Mutating a minibinder against a type 1 pili tip component

The target was a type 1 pili tip component from Oceanospirillaceae.

Target sequence: MKRLQSLLQEWQNHASQTLDDKEYSVKLSRQDAARINALADLYPKLDSEDIIRELLHIALDEVEASFPYIKGSKVVATDEEGDPIYEDSGLTPRYLQLTREHIKRLKNAANCPEQ

Starting binder sequence: GEEEEEEEEEREELLIKFKASAHLILYNIKNWFEEAKEKGDEKAIKRLEKKLDRFEEEAEEFAEEHGFKRAFRMVKRRVKAIREAQ

The predicted pose of the binder on its target:
């Protein structure tokens, strides 16, 4: 319950967030569409697109949190006390790098959409 | 226009760096806790508890400064999990 109330406050705060031109067209199961519509009825300041965007943000955060850390052999930094920070040989660094690369691709597509 | 787009890109890059740094630091701290616990090194455990507290505090300040409240919520969950594994 605390997570949902915190989520609803966050949705209101993100209403002015800048959106990319990229759109995905997806068909939803009848149950998921009904669940989204019910939320929009319960919280009339939110439309269905707002609800979908915030639910997607939450789901992506959870996917990111689920990647396991796999200690690598390489020290990539030291902290203030001189303790060595070992690299992550798991999926998180690659996932974040791919995210960075796709942000660049999305920006380039927005700047040159049909030339 | 273009100034706003540049600021958004800088914020996006900074968010990725925040997530990457927090992930890496927290899992290294978790591994050090596991090692200290296996050795029964109570002094190391106490030192690591303070290190975790300082990290959480610094991450919170950074997240508030840059508006990364959602990302910090994930950091906070991971910190809590490490603490409870003691």
């Amino acid at each position: 319950m605390k997570r949902l109330q915190s989520l609803l406050q966050e949705w209101q705060n993100h209403a002015s967030q800048t959106l990319d031109d990229k759109e995905y067209s997806v068909k939803l199961s009848r149950q998921d569409a009904a669940r989204i519509n019910a939320l929009a009825d319960l919280y009339p300041k939110l439309d269905s697109e707002d609800i979908i965007r915030e639910l997607l943000h939450i789901a992506l955060d959870e996917v990111e949190a689920s990647f396991p850390y796999i200690k690598g052999s390489k020290v990539v930094a030291t902290d203030e006390e001189g303790d060595p920070i070992y690299e992550d040989s798991g999926l998180t660094p690659r996932y974040l790098q791919l995210t960075r690369e796709h942000i660049k691709r999305l920006k380039n597509a927005a700047n040159c959409p049909e030339q | 226009g273009e100034e706003e787009e540049e600021e958004e890109e800088e914020r996006e890059e900074l968010l990725i760096k925040f997530k990457a740094s927090a992930h890496l630091i927290l899992y290294n701290i978790k591994n050090w806790f596991e090692e200290a616990k296996e050795k029964g090194d109570e002094k190391a455990i106490k030192r690591l508890e303070k290190k975790l507290d300082r990290f959480e505090e610094e991450a919170e300040e950074f997240a508030e400064e840059h508006g990364f409240k959602r990302a910090f919520r994930m950091v906070k969950r991971r910190v809590k999990a490490i603490r409870e594994a003691q």

All structures and outcomes here were computed, not measured in an experiment.

Step 1. In p.Arg54Trp + p.Arg70Gln, the binder gave up Arg54 (helix 2), salt-bridged to target Glu81, and Arg70 (helix 3), which engaged target Glu54, His57 and Asp61. The variant ranked lower and was discarded. Trp54 lay against target Glu80, and Gln70 hydrogen-bonded to target Asp61. Losing positive charge near acidic residues, particularly Glu81, was a plausible cause.

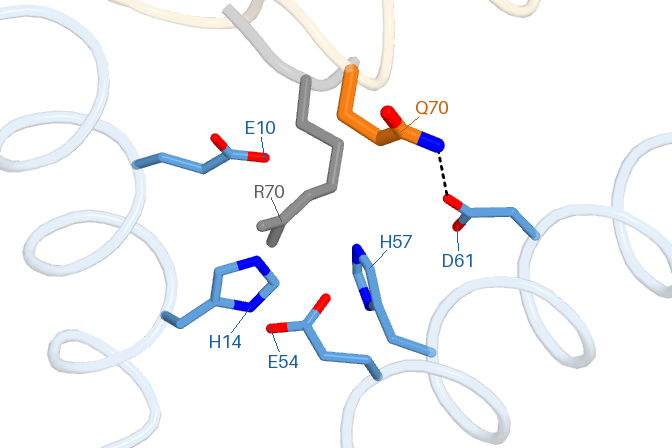
Binder p.Arg70Gln near target Glu54, His57 and Asp61, with the old side chain gray, the new one orange and target residues blue. Throughout, dashed lines are the polar contacts of just the one model drawn; the text counts only contacts that most of the models share.

Step 2. Before p.Leu24Met + p.Arg78Phe, binder Leu24 (helix 1) packed against target Ile85 and Glu87, while Arg78 (helix 3) grazed target Ala65. Computed binding went down. Met24 touched target Val76 and Ile85, and Phe78 found no lasting partner. Branched leucine may have fitted better, or the polar arginine may have mattered.

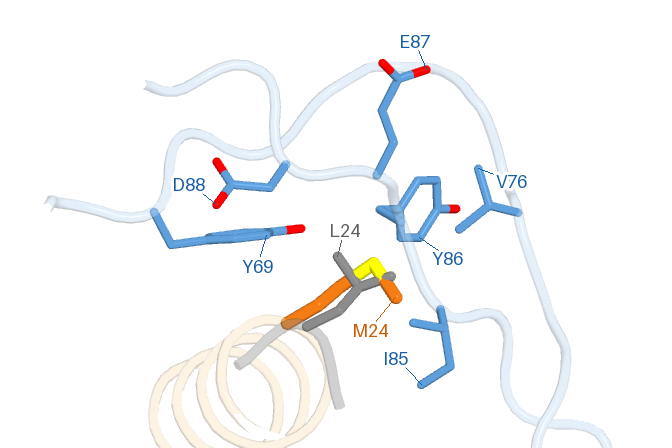
Binder p.Leu24Met near target Val76, Ile85 and Glu87.

Step 3. The mutations p.Ile16Ala + p.Asn28Ala fell in helix 1. Binder Ile16 had rested on target Arg100, while Asn28 had touched target Ile85 and hydrogen-bonded to Tyr69 and the Tyr86 backbone. The pair was predicted to be damaging. Ala16 still reached Arg100, but Ala28 lost its contacts, suggesting that the amide's hydrogen bonds had been useful.

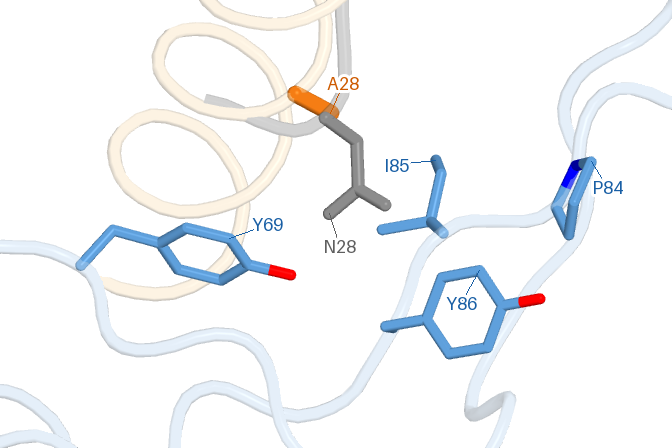
Binder p.Asn28Ala near target Tyr69, Ile85 and Tyr86.

Step 4. The pair p.Ala20Pro + p.Lys69Met altered marginal contacts: binder Ala20 (helix 1) with target Leu96, and binder Lys69 (helix 3) with target Glu10 and Asn13. It was predicted to be tolerated but was not kept. Pro20 skimmed target Thr92, and Met69 made no consistent contact. Proline usually strains a helix, yet no net penalty appeared.

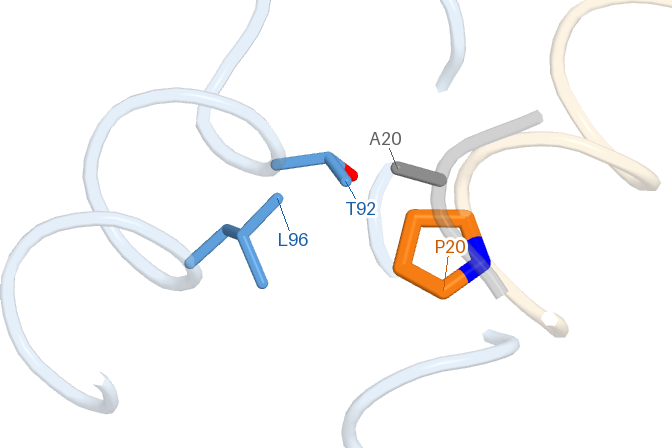
Binder p.Ala20Pro near target Thr92 and Leu96.

Step 5. With p.Tyr27Trp + p.Arg77Met, the binder exchanged Tyr27 (helix 1), which lay on target Tyr69, and Arg77 (helix 3), which paired with target Glu62 near the like-charged Arg3. This variant ranked lower. Trp27 kept the ring contact, and Met77 packed against target Arg3. The lost salt bridge or the bulkier ring could have been responsible.

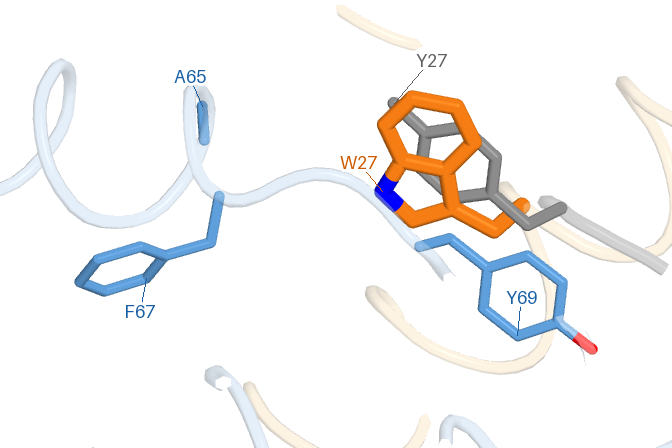
Binder p.Tyr27Trp near target Phe67 and Tyr69.

Step 6. Both sites of p.His23Lys + p.Trp32Met were in helix 1. Binder His23 had contacted target Asp88 and Thr92, and Trp32 had covered target Asp83, Pro84 and Ile85. Computed binding went up, and the variant became the parent sequence. Lys23 hydrogen-bonded to target Thr92 and the backbone of Glu64 and Phe67, while Met32 retained only Asp83. Lysine's reach toward backbone oxygens may have helped, though neither mutation was tried alone.

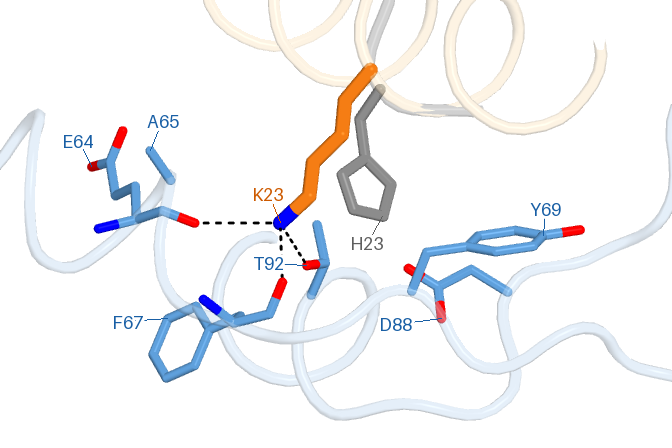
Binder p.His23Lys near target Glu64, Phe67, Asp88 and Thr92.

Step 7. The mutations p.Arg54Tyr + p.Arg70Ser again removed the binder arginines facing target Glu81 and target Glu54, His57 and Asp61. The variant ranked far below the parent sequence. Tyr54 held no stable contact, and Ser70 only brushed target His57 and Asp61. Presumably tyrosine could not replace the charge, and serine was too short to bond.

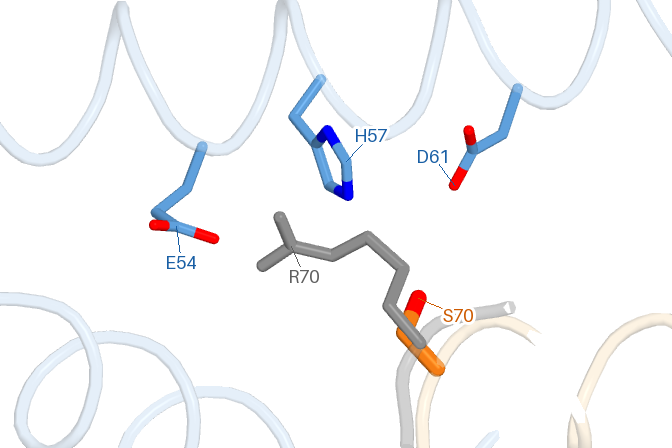
Binder p.Arg70Ser near target Glu54, His57 and Asp61.

Step 8. In helix 1, p.Glu12Asp + p.Leu26Ala shortened binder Glu12, salt-bridged to target Lys107, and Leu26, which had no regular target partner. The pair was predicted to be advantageous and entered the parent sequence. Asp12 lightly touched target Ile103, Ala26 stayed off the interface, and binder Leu24 gained contact with target Asp88. These contacts did not readily explain the gain.

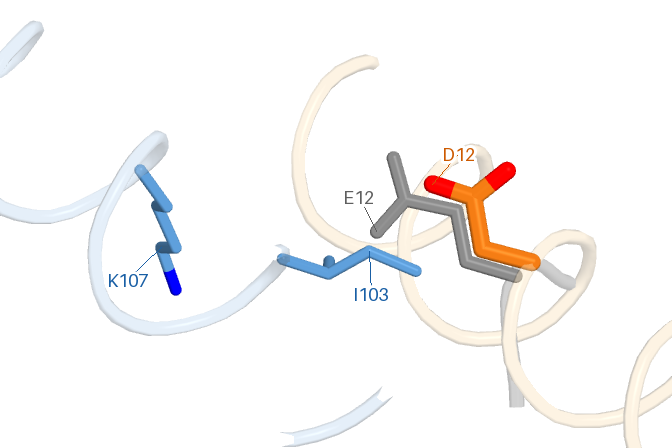
Binder p.Glu12Asp near target Ile103 and Lys107.

Step 9. Next came p.Glu5Trp + p.Arg73Asp. Binder Glu5 (helix 1) had grazed target Lys107 and Asn111, and Arg73 (helix 3) had paired with target Glu10. Computed binding was essentially unchanged, so the parent sequence stayed. Trp5 just reached target Asn111 and Asp73 lost its partner, suggesting that the Glu10 salt bridge was dispensable.

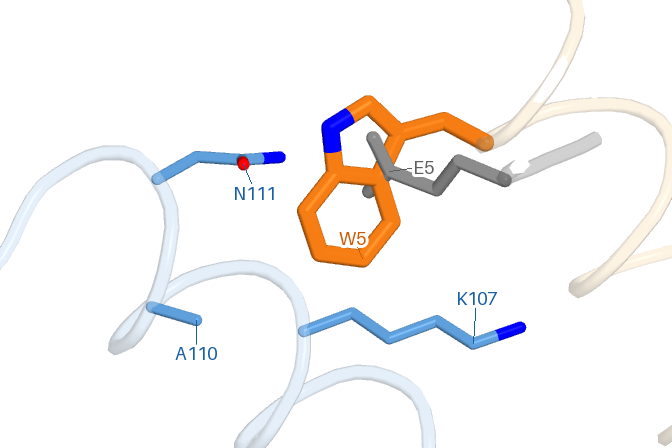
Binder p.Glu5Trp near target Lys107 and Asn111.

Step 10. The pair p.Glu9Lys + p.Lys51Met affected binder Glu9 (helix 1), salt-bridged to target Lys107, and Lys51 (helix 2), salt-bridged to target Asp79, Glu81 and Asp83. It was predicted to be severely damaging. The complex could not be modelled reliably, leaving the new contacts unknown. Lys9 might have repelled target Lys107, and methionine offered the acidic cluster no charge.

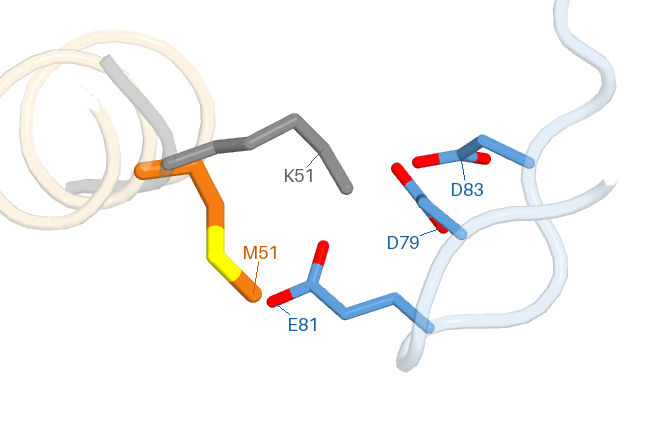
Binder p.Lys51Met, overlaid on the parent sequence's pose, near target Asp79, Glu81 and Asp83.

Step 11. Two helix 1 residues changed in p.Glu13Asp + p.Asn31Asp: binder Glu13, paired with target Arg100, and Asn31, loosely touching target Tyr69 and Lys71. The variant ranked about level and was set aside. Both aspartates preserved those contacts, so charge seemed more important than length at position 13.

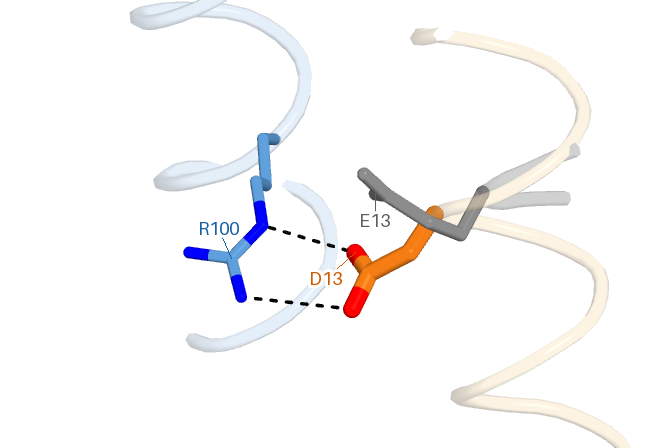
Binder p.Glu13Asp near target Arg100.

Step 12. In p.Glu9Lys + p.Lys51Arg, the binder again reversed the charge facing target Lys107, while staying positive opposite target Asp79, Glu81 and Asp83. Computed binding went down sharply, and no dependable binding geometry emerged. Suspicion fell on Lys9, shared with step 10, although it was not isolated.

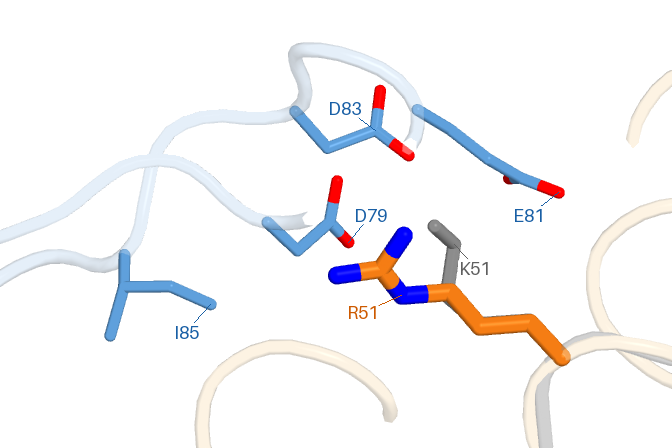
Binder p.Lys51Arg, overlaid on the parent sequence's pose, near target Asp79, Glu81 and Asp83.

Step 13. Before p.Asn28Ser + p.Arg77Lys, binder Asn28 engaged target Ile85 and the Tyr86 backbone, and Arg77 paired with target Glu62. The variant ranked lower. Ser28 still touched Ile85 but hydrogen-bonded to the target's Pro84 backbone instead, while Lys77 kept the salt bridge. As in step 3, losing the bond to Tyr86 was a likely contributor.

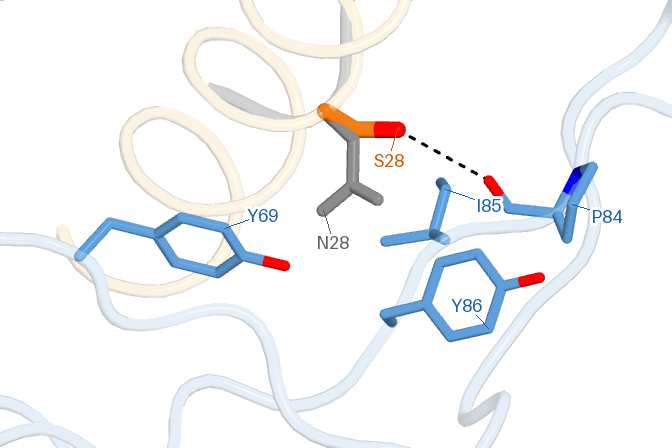
Binder p.Asn28Ser near target Pro84, Ile85 and Tyr86.

Step 14. The helix 1 mutations p.Ala20Gln + p.Tyr27Gly enlarged binder Ala20, barely in reach of target Leu96, and removed the ring resting on target Tyr69. Computed binding went up, making this the parent sequence. Gln20 packed against target Leu96, Gly27 scarcely touched Tyr69, and binder Lys23 added packing on target Thr92. The longer glutamine may have filled a gap, and the ring appeared unnecessary.

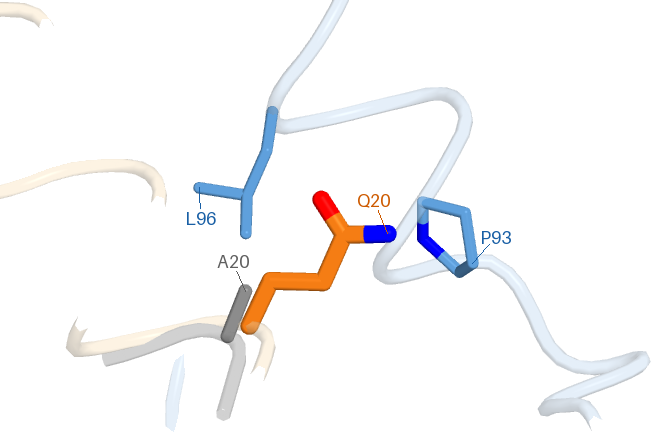
Binder p.Ala20Gln near target Pro93 and Leu96.

Step 15. The pair p.Glu58Asp + p.Arg70Glu altered binder Glu58 (helix 2), close to the like-charged target Glu80, and Arg70, which engaged target His14, Glu54, His57 and Asp61. It was predicted to be tolerated and was not adopted. Asp58 withdrew from the target. Glu70 kept a hydrogen bond to target His57 and paired with Arg3, perhaps offsetting repulsion from Asp61. This shifted suspicion for steps 1 and 7 toward the loss of binder Arg54.

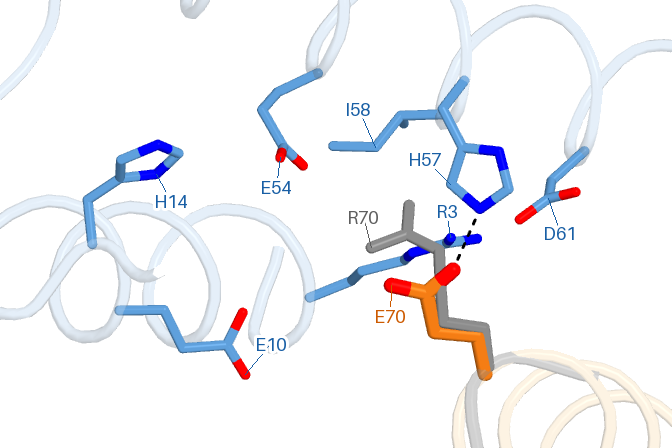
Binder p.Arg70Glu near target Arg3, His57 and Asp61.

Step 16. With p.Lys19Met + p.Arg78Met, the binder lost Lys19 (helix 1), which paired with target Glu64 and touched Leu96, and Arg78, by then hydrogen-bonded to the target's Ala65 backbone. The change was predicted to be damaging. Met19 only grazed target Glu64, and Met78 had no lasting contact, probably because methionine could supply neither polar interaction.

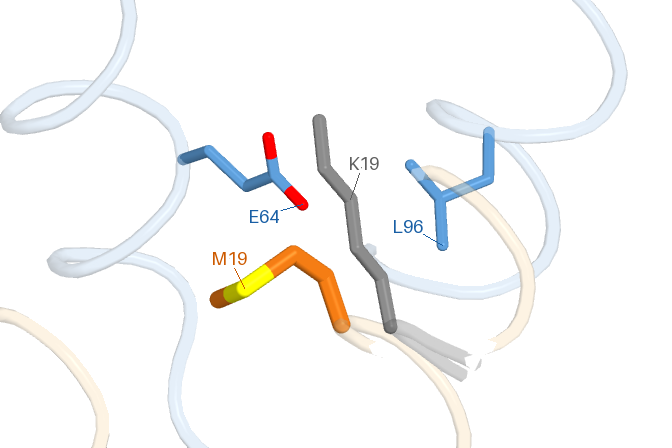
Binder p.Lys19Met near target Glu64 and Leu96.

Step 17. In p.Glu8Asp + p.Lys51Arg, binder Glu8 (helix 1) had skimmed target Lys107, and Lys51 had bridged target Asp79, Glu81 and Asp83. Computed binding held steady, and the parent sequence was retained. Asp8 made a backbone hydrogen bond with target Lys107, while Arg51 paired only with Asp79. Arginine thus seemed acceptable here, further implicating Lys9 in step 12.

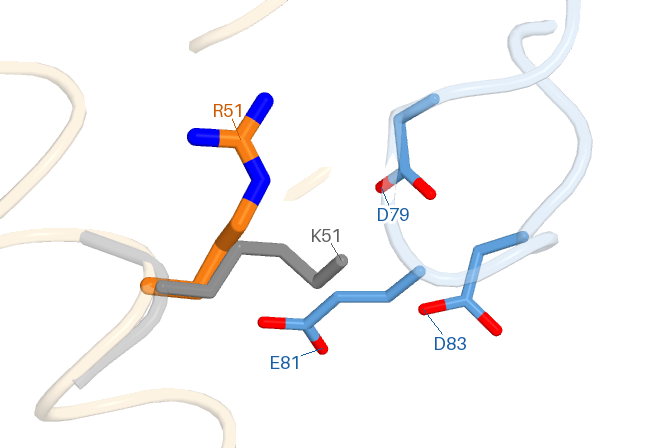
Binder p.Lys51Arg near target Asp79, Glu81 and Asp83.

The best design came from step 14 and carried p.Glu12Asp + p.Ala20Gln + p.His23Lys + p.Leu26Ala + p.Tyr27Gly + p.Trp32Met. It ranked far higher than the start, with a confidently predicted interface.

Final binder sequence: GEEEEEEEEERDELLIKFKQSAKLIAGNIKNMFEEAKEKGDEKAIKRLEKKLDRFEEEAEEFAEEHGFKRAFRMVKRRVKAIREAQ

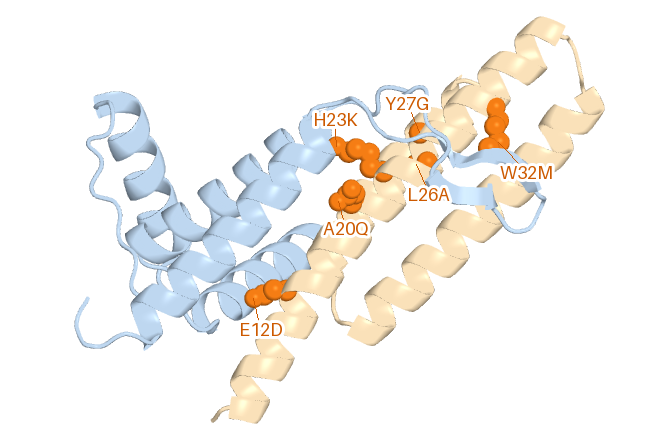
The final complex, with the target pale blue, the binder pale orange and side chains differing from the start as orange spheres.

The predictions favored a binder that matched the target's charges patch by patch. Acidic binder residues at 9, 12 and 13 faced target Lys107 and Arg100, while basic ones at 47, 51 and 54 faced target Asp79, Glu81 and Asp83. Binder Lys19 and Arg77 paired with target Glu64 and Glu62.

Elsewhere the preferred side chains were binder Gln20 against target Leu96, Lys23 and Arg78 reaching the target backbone, Leu24 against target Ile85, and Asn28 bonding to target Tyr86. Large rings at binder positions 27 and 32 appeared unnecessary, and position 70 accepted a long side chain of either charge. Because mutations came in pairs, individual effects remained inferences, but the predictions argued against lysine at binder position 9, aromatic residues at 54, a shorter side chain at 28, and hydrophobic replacements at 19, 77 or 78.